The binder was a 69-residue minibinder directed against a thioesterase. All structures and outcomes described here came from computational prediction rather than measurement, and real binding may differ.

Target sequence: MSPRKSTTQAKLAEAPVANEATGTADATSKGGSDAALFVATLDVRWRDLDAFNHVNNANYLTYLEEARLQWLKGVREWFSETAMPVLAASTLNYRQSIAWPASLHIELRRERLGNSSITLAHRIVDADDTSRLYCDGHVVLVWMNPITGKPVSLPEAIRVAANEHKSD

Starting design: QSLEDIVLNDPDLSEVERRQARRFFRLARKVREKNGLDATFVRAMAAFFFSFSEEGREILLENLERLAQ

Folding the sequences together gives this model.
């Protein structure tokens, strides 16, 4: 059985989040829209469970990562040699256990857009009963230069994508 | 012992992960060379790449291929 090594815990003690300082917080920080930025779909895998038929808490972070990557897949050049996203913070509220089998919708909403960062609110709901809320919270992504380790301005493609909505 | 050798000789990697790692190092070197970047770039990119799940790594590799072109 392959050992897993997932370190989504904040291993960023090294990154001097020098308060990327929303010093110019006027750009596009118009209160969050209620429309979802993106809705990811995914089926729970048997391998995701603990011994009690519940999704292991660590895998919630993996699901959220996969959801963000489903969104980012459609954004050309979402990272580059000078700008890479780093997960700077996450907050998860575990509302209900997820059992197998289940299909999930992971809703992402733009809560805040900073100069170097984006805050994405998230909800994990059952795809067949969206009133069944499994988890909610938010994550903060910061784009950083991989060589200098310092925050950089969001790639333009990210800024554009963060302002698109699925309208209805 | 290079970072690539350390990673590729990790006995805990699956075949899929090993294939992803080989592809990653090839592409990361191309991006470094194309842009004249310091050798530390590959290490920084590796830390970023290997923090993702297997599925996430495939998405990263697609973008990395575009950067390497």
């Amino acid at each position: 059985m392959s050992p897993r090594k997932s370190t989504t815990q904040a291993k960023l003690a090294e990154a001097p989040v020098a308060n990327e300082a929303t010093g110019t917080a006027d750009a596009t920080s118009k209160g969050g829209s209620d429309a979802a930025l993106f809705v990811a779909t995914l089926d729970v895998r048997w391998r995701d469970l603990d011994a009690f038929n519940h999704v292991n808490n660590a895998n919630y972070l993996t699901y959220l990562e996969e959801a963000r990557l489903q969104w980012l897949k459609g954004v050309r050049e979402w990272f580059s040699e000078t700008a890479m996203p780093v997960l700077a913070a996450s907050t998860l509220n575990y509302r209900q256990s997820i059992a197998w089998p289940a299909s999930l919708h992971i809703e992402l909403r733009r809560e805040r857009l900073g100069n170097s960062s984006i805050t994405l609110a998230h909800r994990i709901v059952d795809a067949d009963d969206t009133s069944r809320l499994y988890c909610d919270g938010h994550v903060v992504l910061v784009w950083m230069n991989p060589i200098t380790g310092k925050p950089v301005s969001l790639p333009e493609a990210i800024r554009v994508a963060a302002n698109e909505h699925k309208s209805d | 012992q290079s970072l690539e050798d350390i990673v590729l000789n990790d006995p805990d990697l699956s075949e899929v992960e090993r294939r992803q790692a080989r592809r990653f190092f090839r592409l990361a070197r191309k991006v470094r060379e194309k842009n004249g970047l310091d050798a530390t770039f590959v290490r920084a990119m590796a830390a970023f790449f290997f923090s993702f799940s297997e599925e996430g790594r495939e998405i990263l590799l697609e973008n990395l291929e575009r950067l390497a072109q």

The starting design met the target mainly through its third and fourth helices and the loop between them. On the third helix, binder Phe41, Ala44, Met45 and Phe48 covered a largely nonpolar patch that included target Trp78, Phe79, Met84, Pro85 and Pro146. Binder Phe52 and Ser53, in the loop, lay against the target helix bearing Glu65 and Leu69. The fourth helix ran from target Arg47 past Leu69 and Lys73 to Trp78 and Phe79. Each design below was compared with the parent sequence, meaning the best design up to that point.

## Design 1: M45G

Binder Met45, on the third helix, rested against target Phe79 and Met84. Modeling suggested that, upon the M45G substitution, the binder lost much of its affinity for the target. No reliable binding arrangement emerged. Glycine probably left a gap against these hydrophobic residues, and its flexibility may also have weakened the helix.

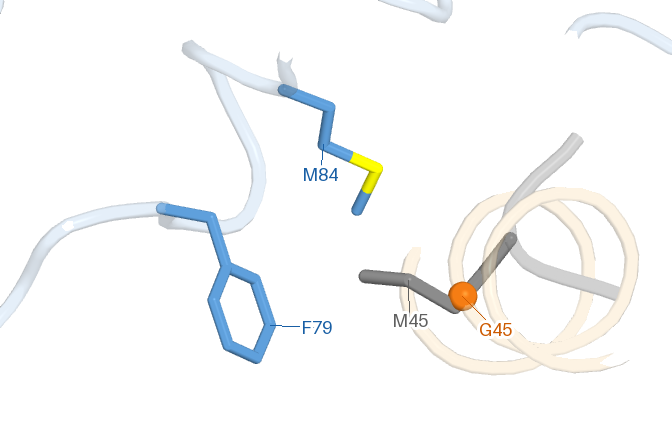
The M45G site with target Phe79 and Met84, showing the old side chain in gray, the new one in orange and target residues in blue. Dashes in these pictures mark polar contacts in a single prediction; the text counts only contacts that most of the models share.

## Design 2: E55L

Binder Glu55, near the start of the fourth helix, formed a salt bridge with target Arg47 but also lay close to the like-charged target Glu66. With E55L, predicted binding suffered. Leucine lay against Glu66, and binder Phe41 lost contact with target Ile147. The substitution removed both an attraction and a repulsion, and a bulky hydrocarbon side chain was probably a poor match for these charged surroundings.

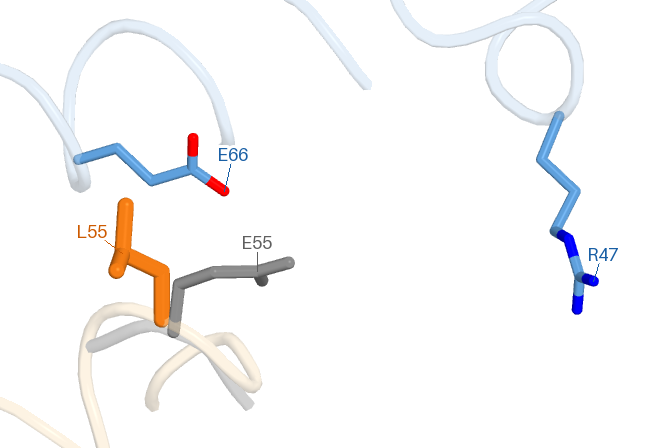
The E55L substitution with target Arg47 and Glu66.

## Design 3: S53H

Binder Ser53, in the connecting loop, made a backbone hydrogen bond to target Glu65. The computed effect of S53H on binding was negative, and the model could not place the binder with confidence. Histidine has the same backbone groups as serine, so its larger ring may have crowded the target or altered the shape of the loop.

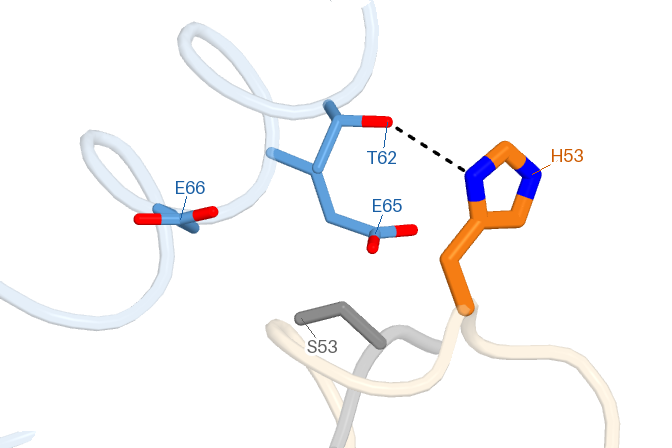
The S53H substitution with target Thr62, Glu65 and Glu66.

## Design 4: F48H

Binder Phe48, on the third helix, nestled among target Trp78, Phe79, Met84 and Pro85. Once F48H was introduced, the binder was predicted to bind far more loosely. No dependable model of the complex was obtained. Histidine is aromatic, but it is smaller and more polar than phenylalanine, and burying its ring nitrogens in this hydrophobic pocket was probably costly.

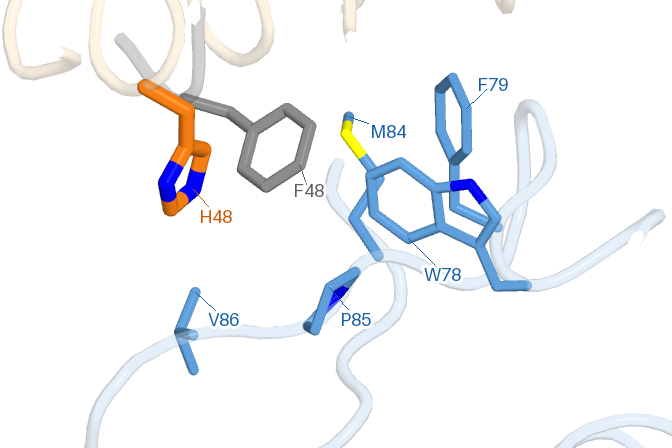
The F48H substitution with target Trp78, Phe79, Met84, Pro85 and Val86.

## Design 5: E55P

The parent sequence was still the starting design, with binder Glu55 paired with target Arg47 and close to target Glu66. When the E55P variant was examined, the result was a predicted gain in binding over the parent sequence. Proline only grazed Arg47, so new contacts did not explain the gain. Like leucine, it removed the repulsion from Glu66, but it is more compact and suits the first turn of a helix, where it may have steadied the backbone. E55P was carried forward.

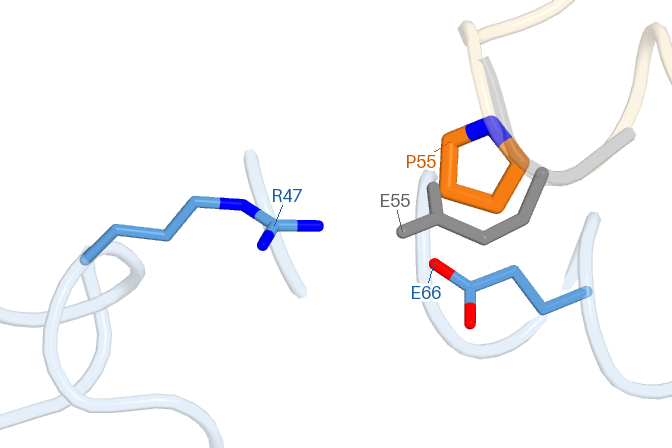
The E55P substitution with target Arg47 and Glu66.

## Design 6: F48I

The F48I substitution replaced the binder ring that contacted target Trp78, Phe79, Met84 and Pro85 with a branched aliphatic side chain. With it present, the binder's modeled hold on the target loosened. Isoleucine touched target Met84, Val86 and Pro146 but no longer reached Trp78, Phe79 or Pro85. Binder Met45 also lost target Phe79, while binder Pro55 gained target Glu66. Hydrophobicity alone appeared insufficient without the reach and flat shape of phenylalanine.

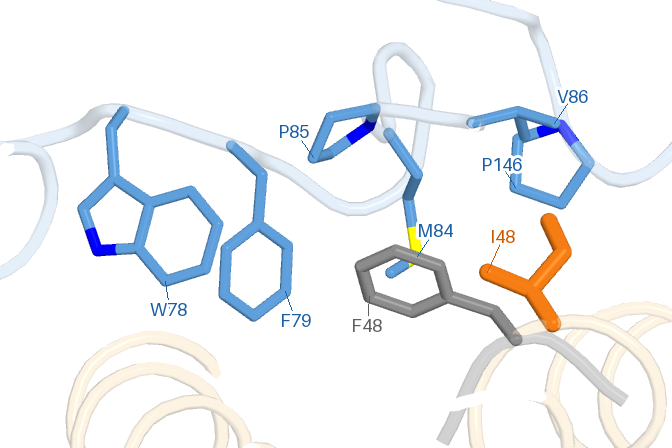
The F48I substitution with target Trp78, Phe79, Met84, Pro85, Val86 and Pro146.

## Design 7: F41L

Binder Phe41, on the third helix, lay against target Glu81, Met84, Pro146 and Ile147. Modeling suggested that F41L cost the binder affinity. Leucine retained only Glu81, and the binder shifted, separating its Met45 from target Phe79 and Met84 and its Asn35 from target Glu81. Binder Pro55 met target Glu66, and binder Arg66 gained a hydrogen bond to the backbone of target Lys73, but these evidently did not compensate. The larger ring had probably helped to seat the third helix.

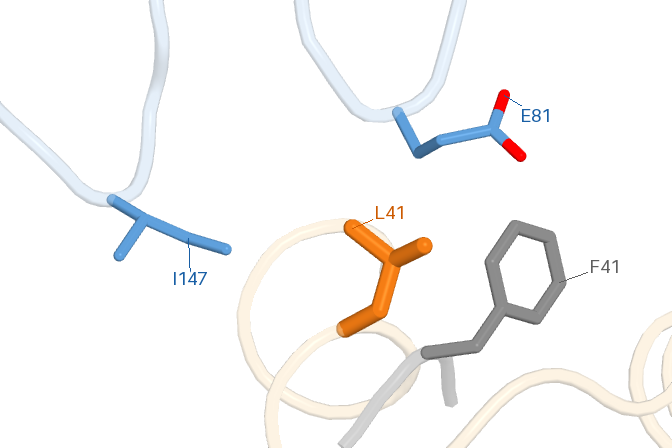
The F41L substitution with target Glu81 and Ile147, with the parent binder overlaid on the new position.

## Design 8: N63I

Binder Asn63, on the fourth helix, hydrogen-bonded to the backbone of target Glu77 and Phe79 and touched target Trp78 and Phe79. With N63I, predicted binding improved. Isoleucine lay against target Lys73 and Trp78, and the binder moved. Binder Glu54 formed a salt bridge with target Arg47, and binder Pro55 settled against target Thr62 and Glu66. In exchange, binder Asn35 and Leu37 left target Glu81, and binder Phe41 left target Met84.

Nonpolar contact with the tryptophan ring and the lysine's hydrocarbon stem, together with the repositioning, probably outweighed the lost hydrogen bonds. N63I joined E55P in the parent sequence.

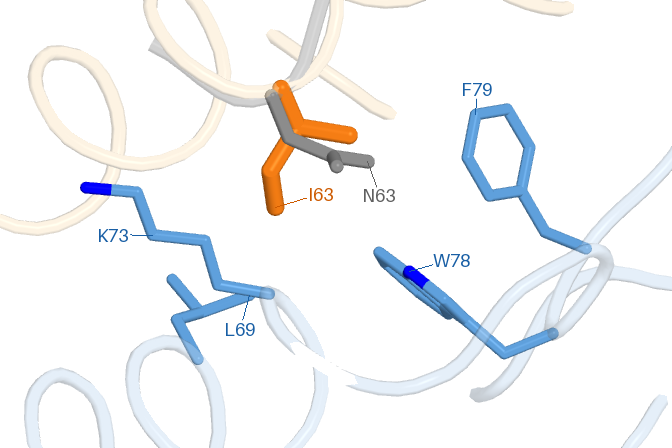
The N63I substitution with target Leu69, Lys73, Trp78 and Phe79, with the parent binder overlaid on the new position.

## Design 9: M45A

In the updated parent sequence, binder Met45 still contacted target Phe79 and Met84. The effect of M45A on modeled binding was negative. Alanine made only marginal contact with Met84. Because alanine favors helices, this loss suggested that the earlier glycine result reflected missing side-chain bulk as well as any added flexibility.

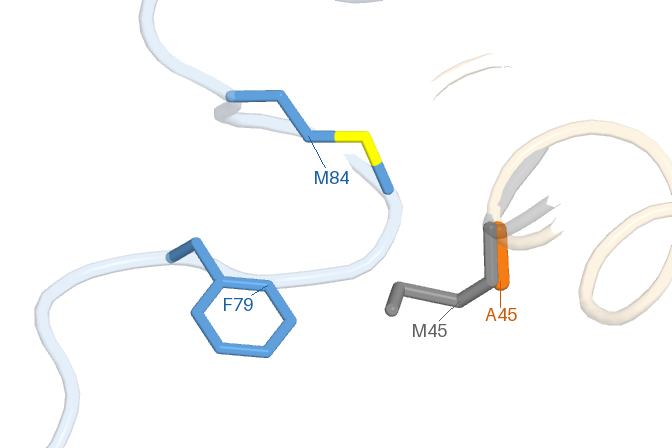
The M45A substitution with target Phe79 and Met84.

## Design 10: F48S

Binder Phe48 now lay against target Trp78, Met84 and Pro85. Once F48S was introduced, the binder was expected to bind far more loosely. It adopted a different orientation, in which the serine hydrogen-bonded to target Glu65. A small polar side chain presumably could not fill the hydrophobic pocket and anchor the original arrangement.

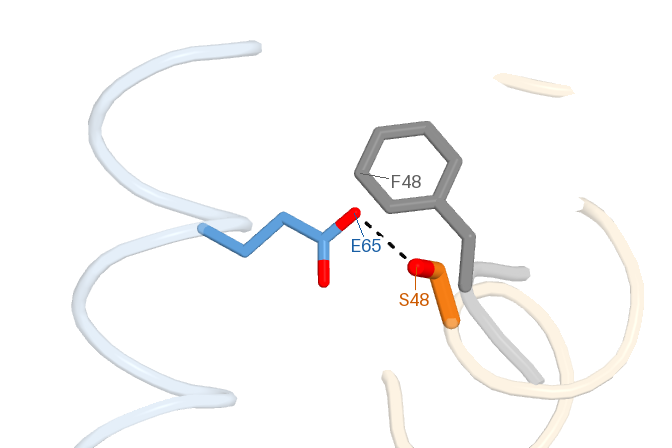
The F48S substitution with target Glu65, with the parent binder overlaid on the new position.

## Design 11: R66Q

Binder Arg66, toward the end of the fourth helix, donated a hydrogen bond to the backbone of target Lys73. For the R66Q variant, predicted binding was roughly level with that of the parent sequence. Glutamine only brushed Lys73, suggesting that this peripheral hydrogen bond contributed little, perhaps because water competed for it. Arginine was kept.

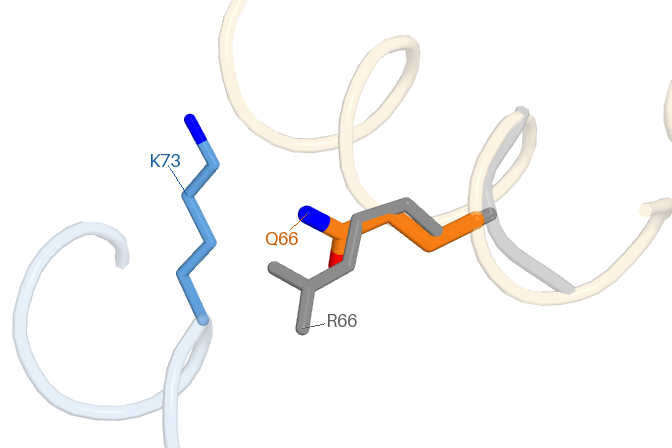
The R66Q substitution with target Lys73.

## Design 12: F52Y

Binder Phe52, in the connecting loop, rested on target Glu65 and Leu69. With F52Y present, the binder's computed hold on the target was essentially unchanged. Tyrosine contacted the same residues, and its hydroxyl group apparently brought neither a useful interaction nor a clash. The substitution was not carried forward.

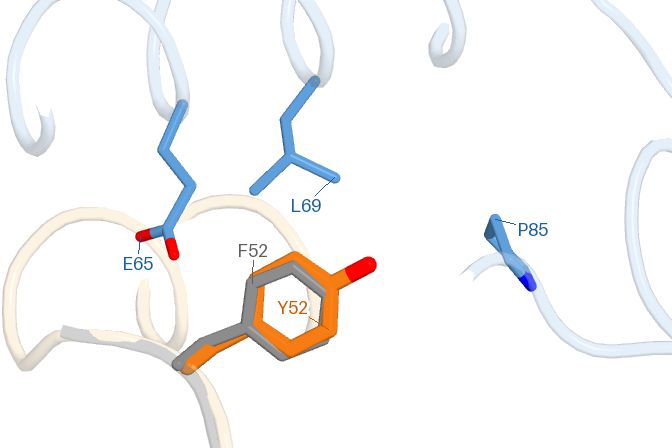
The F52Y substitution with target Glu65, Leu69 and Pro85.

## Design 13: F52M

The F52M substitution exchanged the same binder ring, lying on target Glu65 and Leu69, for a flexible chain. Modeling suggested that the binder retained about the same affinity. Methionine kept these contacts, and binder Phe41 gained one with target Phe79. Taken with the tyrosine result, this implied that a sizable, mostly nonpolar side chain sufficed here, aromatic or not. Phenylalanine remained in the parent sequence.

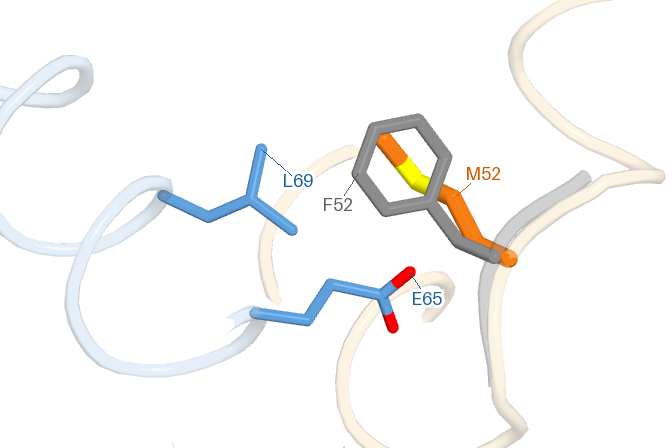
The F52M substitution with target Glu65 and Leu69, with the parent binder overlaid on the new position.

## Design 14: P55M

Binder Pro55 was by now seated against target Arg45, Thr62 and Glu66. With P55M, predicted binding suffered greatly. Methionine touched only Glu66, as leucine had. Both results suggested that this position favored the compact, rigid proline ring over a longer hydrophobic side chain.

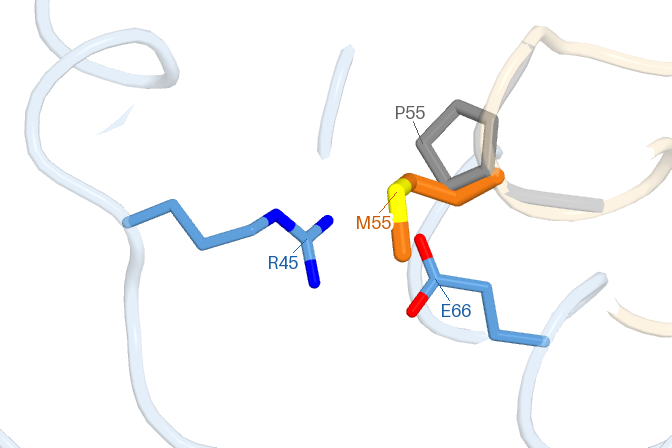
The P55M substitution with target Arg45 and Glu66, with the parent binder overlaid on the new position.

## Design 15: L60N

Binder Leu60, on the fourth helix, contacted target Leu69 and Trp78. The predicted effect of L60N on binding was strongly negative, and no well-defined complex resulted. Asparagine is close to leucine in size, but it probably placed a polar amide against a nonpolar surface, and it is also less favorable in a helix.

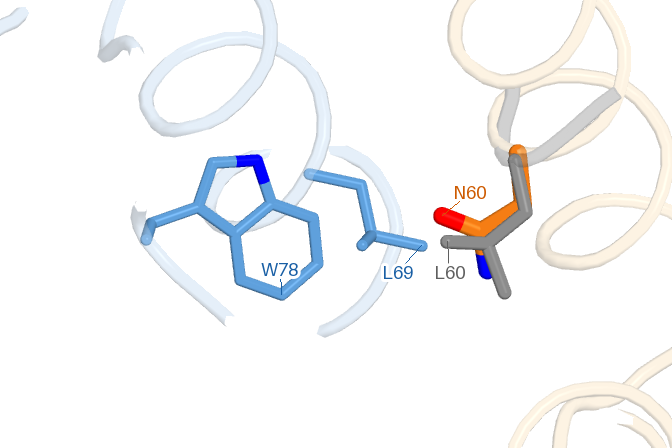
The L60N substitution with target Leu69 and Trp78, with the variant overlaid on the parent's position.

## Design 16: A47R

Binder Ala47, on the third helix, had no consistent contact with the target. Once A47R was introduced, the binder was predicted to bind more tightly. The new arginine made only glancing contact with target Pro146, so the contacts did not account for the gain. A47R was carried forward alongside E55P and N63I.

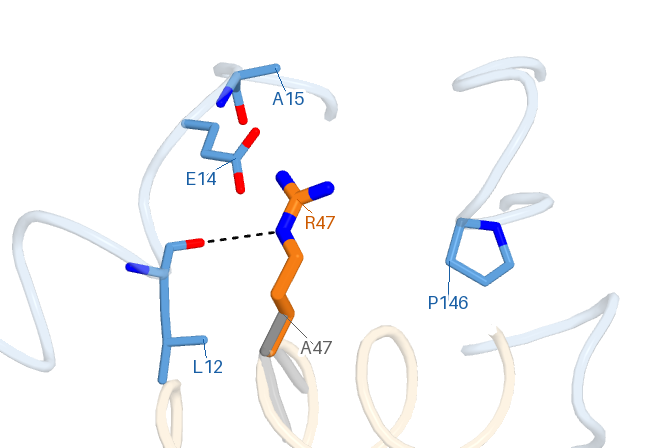
The A47R substitution with target Leu12, Glu14, Ala15 and Pro146, with the parent binder overlaid on the new position.

## Design 17: F48L

Binder Phe48 remained against target Trp78, Met84 and Pro85. Examination of the F48L variant showed a loss of predicted binding relative to the parent sequence. Leucine touched the same residues, so the difference presumably lay in how fully it filled the pocket. Across this position, the aliphatic replacements cost less than the polar ones, but none matched phenylalanine.

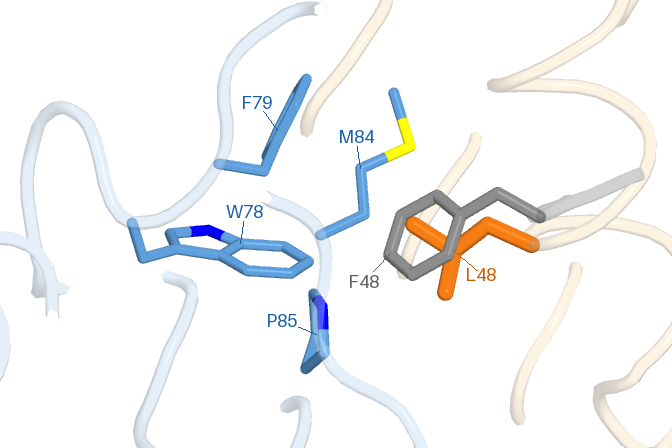
The F48L substitution with target Trp78, Phe79, Met84 and Pro85.

## Final design and target preferences

The best design overall was Design 16, which combined A47R, E55P and N63I. It was predicted to bind far better than the starting design, and its interface was modeled with confidence.

Final sequence: QSLEDIVLNDPDLSEVERRQARRFFRLARKVREKNGLDATFVRAMARFFFSFSEPGREILLEILERLAQ

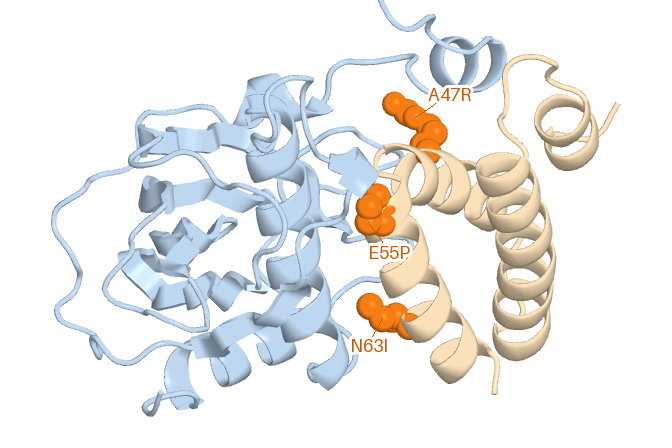
The final complex, with the target in pale blue, the binder in pale orange and side chains that differ from the starting design as orange spheres.

The predictions favored a binder that covered the hydrophobic surface around target Trp78, Phe79, Met84 and Pro85 with large nonpolar side chains. Binder Phe48 was preferred over every replacement tried, supported by Met45 and Phe41 on the third helix and by Leu60 and Ile63 against target Trp78. Binder position 52 accepted phenylalanine, tyrosine or methionine.

At the polar edge, the predictions favored serine over histidine at binder position 53, beside target Glu65, and proline at binder position 55, against target Arg45, Thr62 and Glu66. The final model also paired binder Glu54 with target Arg47 and binder Glu62 with target Lys73, although neither salt bridge was tested by substitution. Arginine was preferred to alanine at binder position 47 for reasons that remained unclear, while binder position 66 tolerated arginine or glutamine.

The changes to avoid, according to the predictions, were smaller side chains at binder positions 41, 45 and 48, polar ones at 48 and 60, and long hydrophobic ones at 55.